Nanobody design against an unannotated protein from a freshwater metagenome

The target is an unannotated freshwater metagenome protein, possibly a single domain of it: MLRDDADALDQLAETEFAAHEPLSLEIARLEKLPKAIRTRVLRLAIYAAGAPTGSLGADHITPIEAFITDWSGQGPSDLPGGVRVSRISGRLSLSR

The starting nanobody, numbered sequentially along its chain, is: EVQLVESGGGLVQAGGSLRLSCVASGIILLWHLMAWYRQPPGNERDWVATIFGGQWIYADSVKGRFTVSRDNAKNTLYLQMNSLEPEDTATYYCWDSRFKIWGQGTLVTVSS

Predicted starting complex, target first:
Amino acid sequence: MLRDDADALDQLAETEFAAHEPLSLEIARLEKLPKAIRTRVLRLAIYAAGAPTGSLGADHITPIEAFITDWSGQGPSDLPGGVRVSRISGRLSLSR
Amino acid sequence: EVQLVESGGGLVQAGGSLRLSCVASGIILLWHLMAWYRQPPGNERDWVATIFGGQWIYADSVKGRFTVSRDNAKNTLYLQMNSLEPEDTATYYCWDSRFKIWGQGTLVTVSS
């Protein structure tokens, strides 16, 4: 039962992520998502940029989500695997 | 039961080529984000390439030499490796983001 809910959330996040440029996500779209979908999309994007699997905890995701939900001009966030995330011109930009 | 099985590894001389396969069972690979990783001897696992939808993203160290592709009819992800160098020696793993599973790995050894 809980697995069915997680699968549905994963599928929705995959569908949403497919609608973005994978390393340059539109902030306005991310803002409108429920948190459960948004965090999954962020994890997909970070892995697509080359982060080690299993390396992402809440401590890594919370600052990235703040680029979307609590923006105040913060500098880039550095993640495991040399992945860097920043907000530039209304987009969440990921590089390695 | 969902499984990934890598194959195609072996010993190859520097400058040579190999094609790795990752065959999936129990899943359909059409839309999943999938990736290749490699673990050099005595080192941590390192990202090689990702495929998602119609897009491919490569680590800088392999860009231009490695190509990821997918054959949906065969439920298979490929890694074509050209211009191999000794530093490409590693166990290569495929990974599926949806089920969060790894294959068992296939060893590639590049001799000078």

All structures and binding outcomes here come from computation, and none has been measured.

1. We begin with L to V at position 33, in the binder's CDR1, and predicted affinity decreases. In the starting design, L33 rests against L44 and A48 on a target helix. With valine, the binder has no reliably modelled placement. Valine is also hydrophobic, but it is shorter and branches right beside the backbone, so it probably fits this surface less well. The starting design remains the current lead.

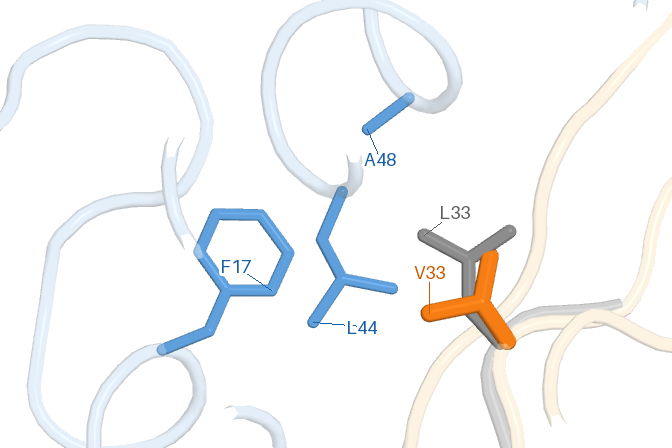
L to V at position 33 near target F17, L44 and A48, with the variant overlaid on the earlier pose, the old side chain gray, the new one orange and target residues blue. These views use one predicted model apiece and draw its polar contacts as dashes; some don't hold up in repeat predictions, and the text doesn't count them.

2. Changing W to I at position 95, in CDR3, is expected to reduce affinity greatly. The tryptophan lies against target Y47 and T53, whereas the isoleucine variant cannot be placed with confidence. A broad, flat ring can cover much more of that surface than a compact aliphatic group, which may explain the loss. We keep W95.

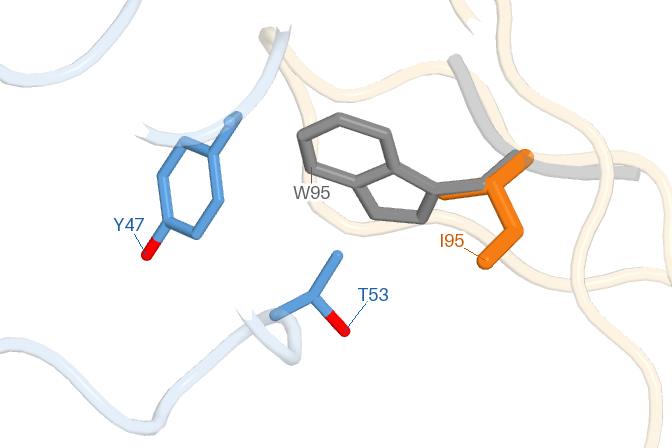
W to I at position 95 beside target Y47 and T53, with the variant overlaid on the earlier pose.

3. With L to I at position 33, predicted affinity decreases. Leucine's contacts with target L44 and A48 again give way to an uncertain binding geometry. Isoleucine matches leucine in size but shares valine's branch at the beta carbon, which suggests that shape matters at this site. Leucine stays.

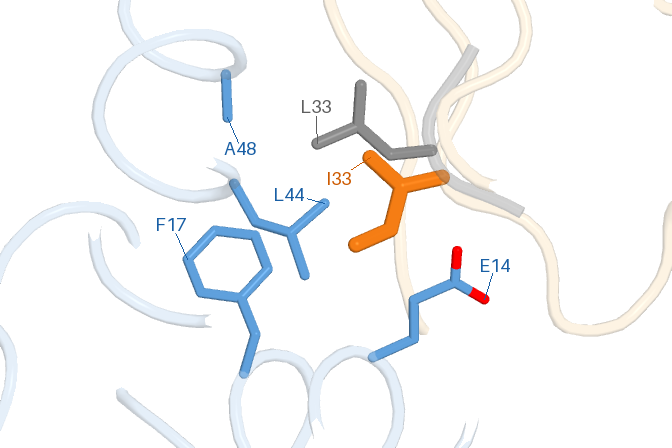
L to I at position 33, shown with target E14, F17, L44 and A48.

4. The next edit, W to T at position 56 in CDR2, is expected to enhance affinity. Neither side chain touches the target consistently, so the contacts do not explain the gain. Threonine is well suited to beta strands and might help support neighboring binder residues Q55 and I57, which do reach the target, but that is conjecture. This variant becomes the current lead, and T56 is carried forward.

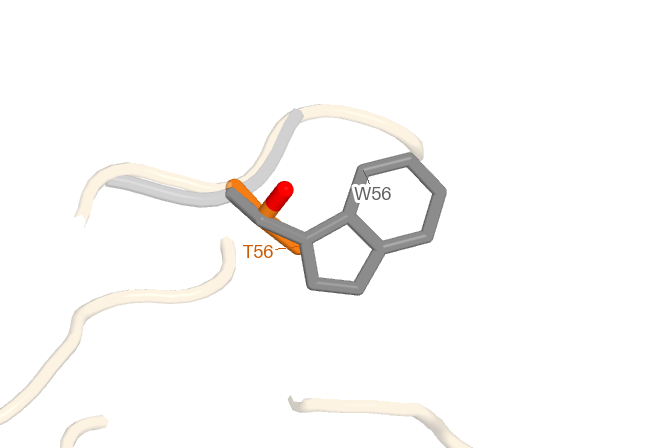
W to T at position 56, with no target residue near enough to appear.

5. When we change W to Q at position 95, predicted affinity decreases sharply. The current lead has its indole against target Y47 and T53, while the glutamine variant has no dependable docking arrangement. Glutamine retains a side-chain hydrogen-bond donor but gives up the ring. With isoleucine also faring badly, the large aromatic face looks like the feature that counts, and W95 is retained.

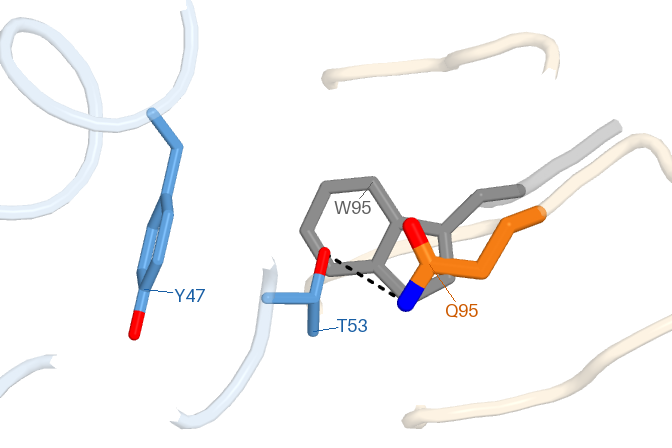
W to Q at position 95 alongside target Y47 and T53.

6. For S to D at position 97, in CDR3, a large reduction in affinity is expected. Serine only grazes target L44, and with aspartate the complex is too uncertain to assign contacts. There may be little room here for anything larger than serine, and a negative charge is a poor partner for a leucine side chain. We stay with S97.

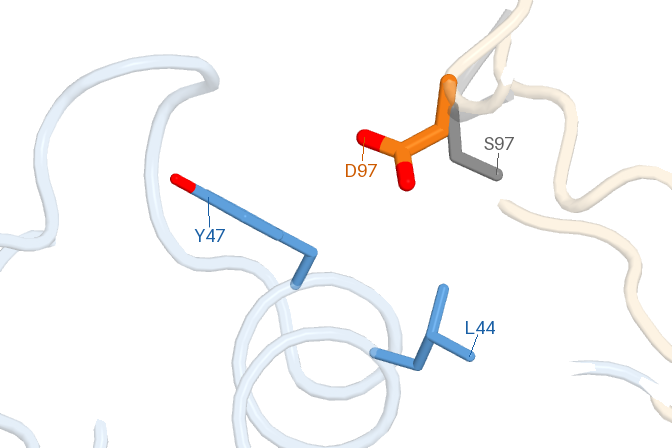
S to D at position 97 near target L44 and Y47.

7. Predicted affinity decreases steeply with Y in place of CDR3's arginine, the edit R to Y at position 98. In the current lead, R98 lies along target D10 and E14, forms a salt bridge with E14 and hydrogen-bonds to the backbone of D7. Tyrosine keeps no lasting contact, and the binder adopts another orientation. Arginine's long, positively charged side chain seems to anchor the binder on this acidic helix in a way that a neutral ring cannot. The edit is dropped.

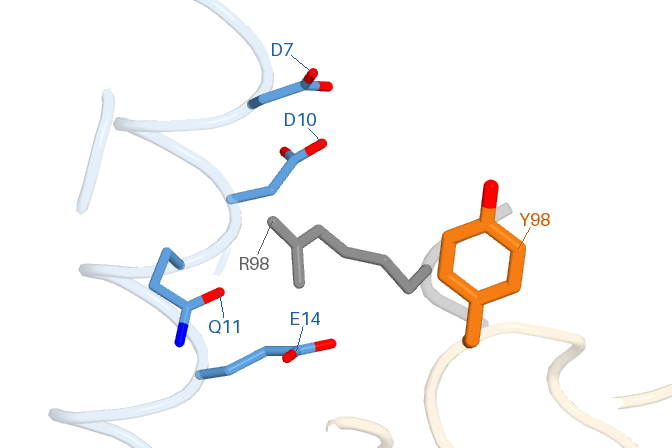
R to Y at position 98, with target D7, D10, Q11 and E14.

8. Now take R to K at position 98, which is expected to reduce affinity by a wide margin. Where arginine ties together target D7, D10 and E14, lysine leaves the binder's placement unresolved. Positive charge alone is therefore insufficient in these predictions. The likely difference is arginine's flat guanidinium group, which reaches farther and can donate hydrogen bonds to a carboxylate and a backbone oxygen at once. R98 stays.

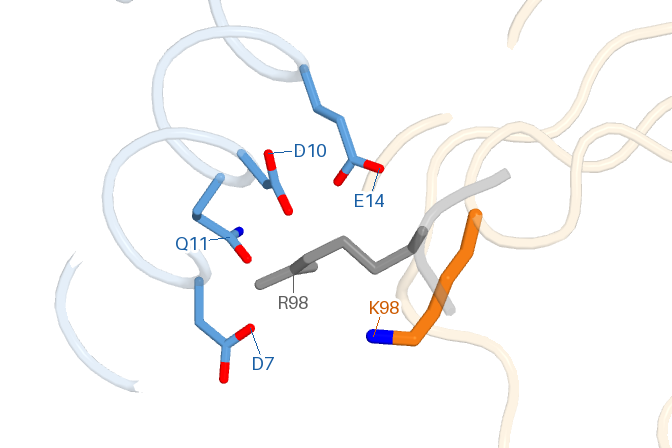
R to K at position 98, with target D7, D10, Q11 and E14.

9. In CDR2, F to V at position 52 brings a large decrease in predicted affinity. Phenylalanine sits against target F17 and A18, but valine just brushes A18, and the binder shifts. Binder L33 trades A48 for F17, and S97 gains a hydrogen bond to target E14. Meanwhile, framework residue Y37 loses its hydrogen bond to the backbone of target A51 and its contact with T53. Removing the ring appears to unsettle even distant parts of the interface, so we keep F52.

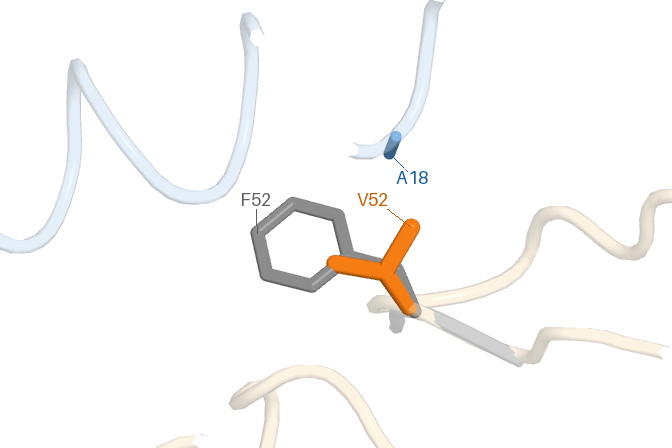
F to V at position 52 near target A18, with the old binder overlaid on the new pose.

10. The variant with H to N at position 32, in CDR1, is expected to have much lower affinity. Histidine makes only glancing contact with target E14, yet asparagine leaves no trustworthy model of the complex. So light a contact hardly explains so large an effect. The ring may help shape CDR1 next to L33, though that remains an inference. H32 is retained.

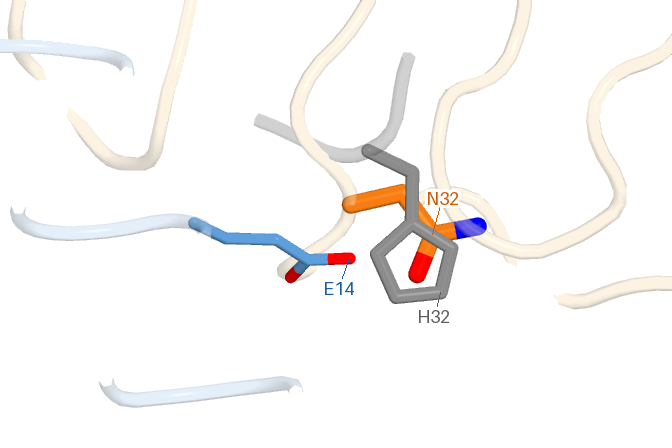
H to N at position 32 beside target E14.

11. On changing F to Q at position 52, predicted affinity decreases. Glutamine still reaches target F17 but gives up phenylalanine's contact with A18. Elsewhere, binder L33 picks up F17 and T50 gains a hydrogen bond to the backbone of target A48, while R98 loses its salt bridge with E14. The penalty is milder than with valine, perhaps because a longer side chain covers more of the ring's space. The current lead is unchanged.

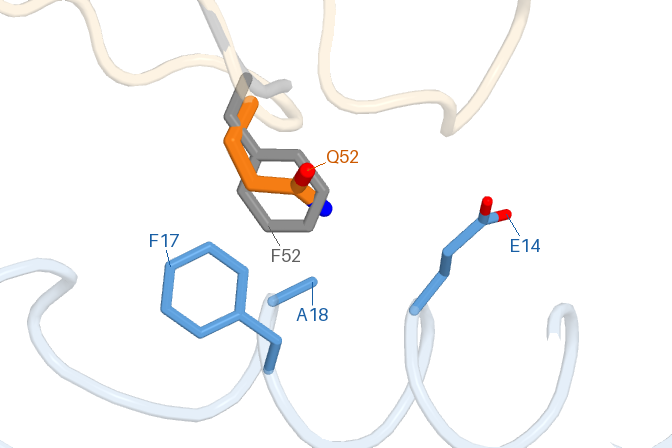
F to Q at position 52, shown with target E14, F17 and A18.

12. Next is S to L at position 97, and affinity is expected to fall considerably. Serine scarcely meets target L44, whereas leucine presses against both L44 and Y47, and binder T50 gains its hydrogen bond to the A48 backbone. These added contacts do not account for the outcome. As with aspartate, extra bulk may crowd the site or strain CDR3, so serine stays.

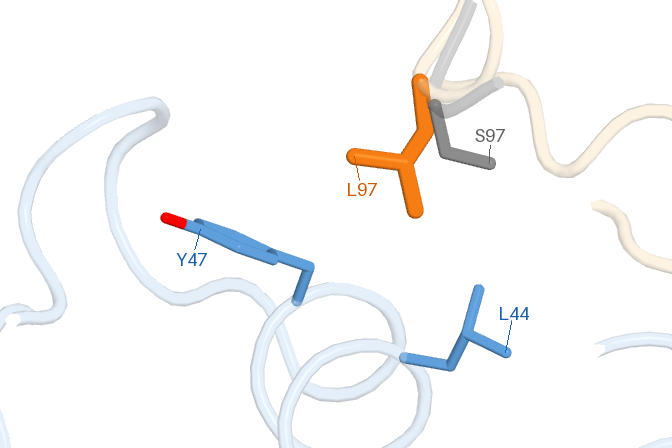
S to L at position 97 next to target L44 and Y47.

13. The edit T to D at position 50, in CDR2, causes a pronounced decrease in predicted affinity. Threonine nestles against target A48, while the aspartate variant yields no credible bound arrangement. Aspartate would put a charge against a nonpolar side chain, and it lacks the hydroxyl that can donate a hydrogen bond to the target backbone. Either could be costly, and we keep T50.

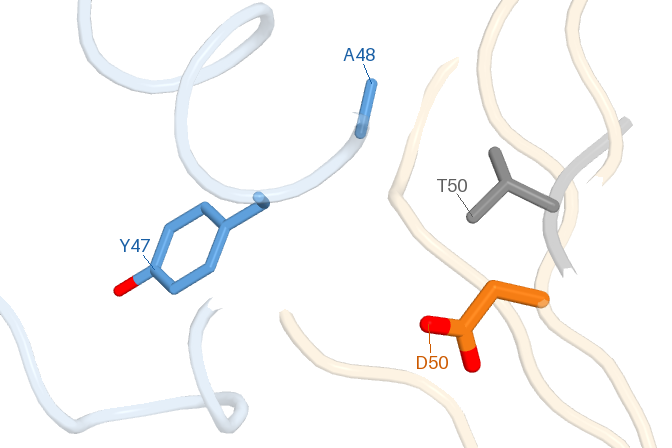
T to D at position 50 near target Y47 and A48.

14. With Q to H at position 55, also in CDR2, predicted affinity increases. Both residues lie against P22 in a target loop, and the histidine variant adds the hydrogen bond from binder T50 to the A48 backbone. A flat imidazole may sit on the proline ring better than a flexible amide does. The hydrogen bond could help, but it has also appeared in variants that fared worse, so it is no guarantee. This variant becomes the current lead, carrying H55 and T56.

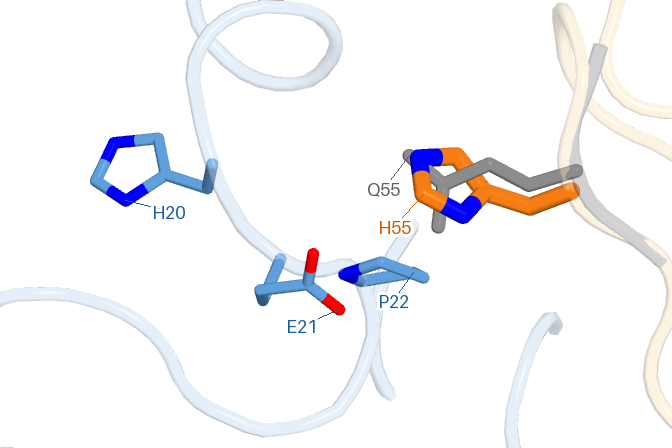
Q to H at position 55, with target H20, E21 and P22.

15. Made on this new background, S to L at position 97 is expected to reduce affinity. Leucine again replaces serine's faint touch on target L44 with contacts to L44 and Y47. Binder R98 gains a salt bridge with target D10, but W31 in CDR1 loses its contact with E14. The penalty is smaller than before, yet both backgrounds suggest that filling this space disturbs the surrounding fit. S97 remains.

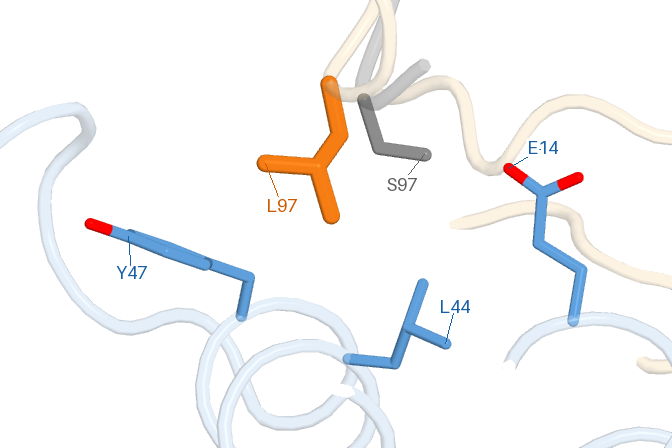
S to L at position 97, shown with target E14, L44 and Y47.

16. Returning to F to V at position 52, now with H55 present, we see predicted affinity decrease heavily. Valine touches target F17 but loses A18. Binder H55 gains a hydrogen bond to the backbone of target H20, while the T50 hydrogen bond to A48 and the R98 salt bridge with E14 both disappear. Each replacement of F52 has cost interactions elsewhere, suggesting that the ring helps position the whole binder. It stays in the current lead.

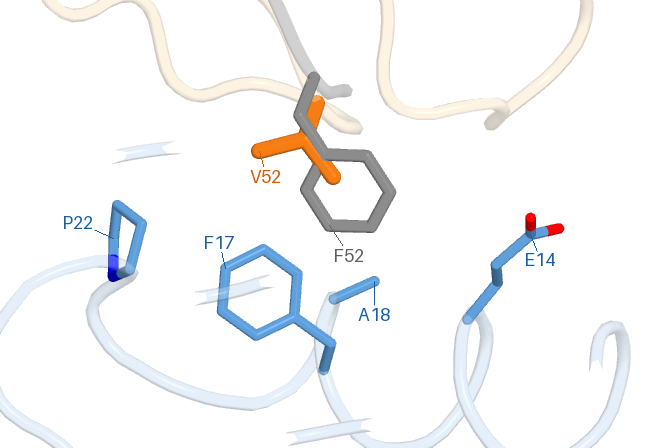
F to V at position 52, with target E14, F17, A18 and P22.

17. For K to D at position 100, in CDR3, predicted affinity decreases. Neither residue maintains contact with the target, although binder W31 loses its hold on target E14. Direct contacts at position 100 thus offer no explanation. Reversing the charge might weaken longer-range attraction to the acidic helix, or alter the shape of CDR3. We retain K100.

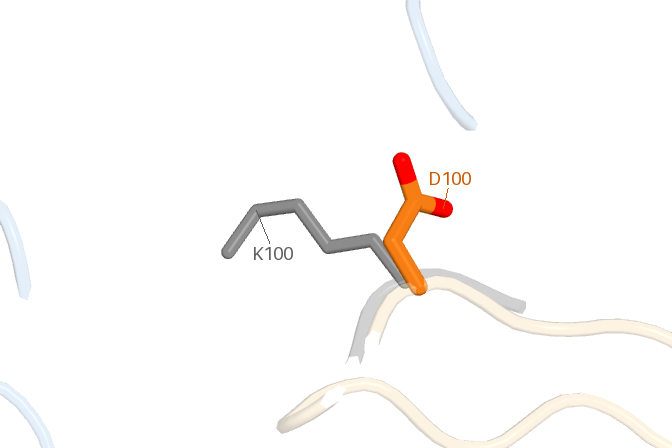
K to D at position 100, with no target residue close enough to show.

18. Changing I to L at position 57, in CDR2, is expected to reduce affinity. Isoleucine bridges target P22, L23 and A48, while leucine keeps L23 and A48 but loses P22. The residues are the same size, so the position of the branch probably decides whether the proline is reached. The preference is the reverse of that at position 33, and I57 stays.

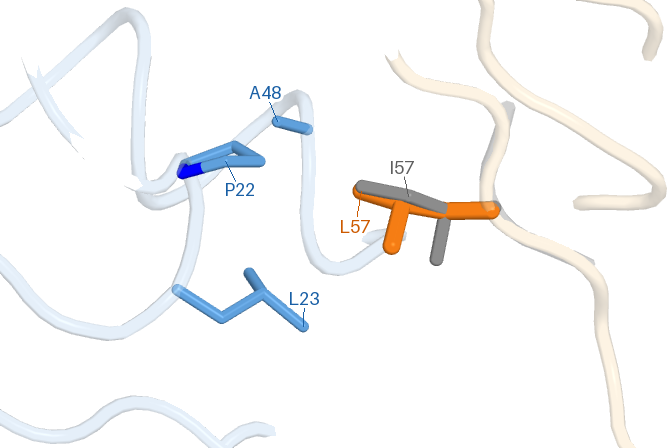
I to L at position 57 among target P22, L23 and A48.

The best design overall is variant 14, which combines W to T at position 56 with Q to H at position 55. Its predicted affinity is much higher than that of the starting design, and its interface is modelled with moderate confidence.

Its sequence is: EVQLVESGGGLVQAGGSLRLSCVASGIILLWHLMAWYRQPPGNERDWVATIFGGHTIYADSVKGRFTVSRDNAKNTLYLQMNSLEPEDTATYYCWDSRFKIWGQGTLVTVSS

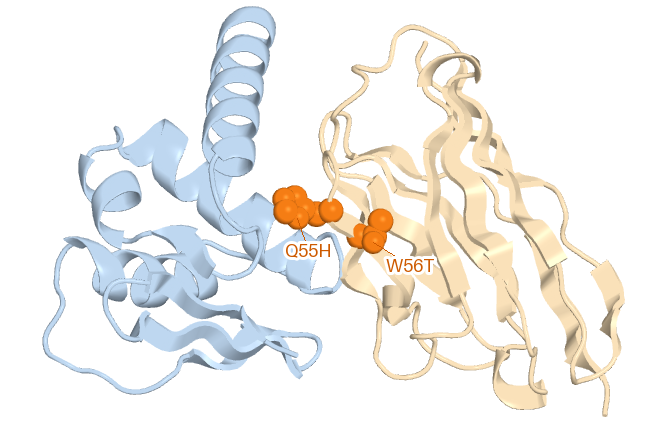
The whole final complex, with the target pale blue, the binder pale orange and the side chains that differ from the start as orange spheres.

So what does this target want from a binder? The predictions favor aromatic rings and closely fitted side chains on its nonpolar surfaces. That means tryptophan at binder position 95 against target Y47 and T53, and phenylalanine at 52 against F17 and A18. Around target A48, they favor leucine at 33, threonine at 50 and isoleucine at 57, with histidine at 55 meeting P22. On the acidic helix, they favor arginine specifically at 98, engaging target D7, D10 and E14.

Other binder residues complete the modelled interface, though none of them was varied. W31 touches target E14, Y37 hydrogen-bonds to the A51 backbone, and both Y37 and W102 contact T53. Binder W47 covers target A49, G50 and R96, and D46 forms a salt bridge with R96.

Among binder positions with little or no target contact, the predictions favor histidine at 32, threonine at 56, a small serine at 97 and lysine at 100. They argue against giving up the rings at 52 and 95, placing aspartate at 50, 97 or 100, and adding bulk at 97 just to gain contacts. They also caution against treating leucine and isoleucine, or arginine and lysine, as interchangeable on this surface.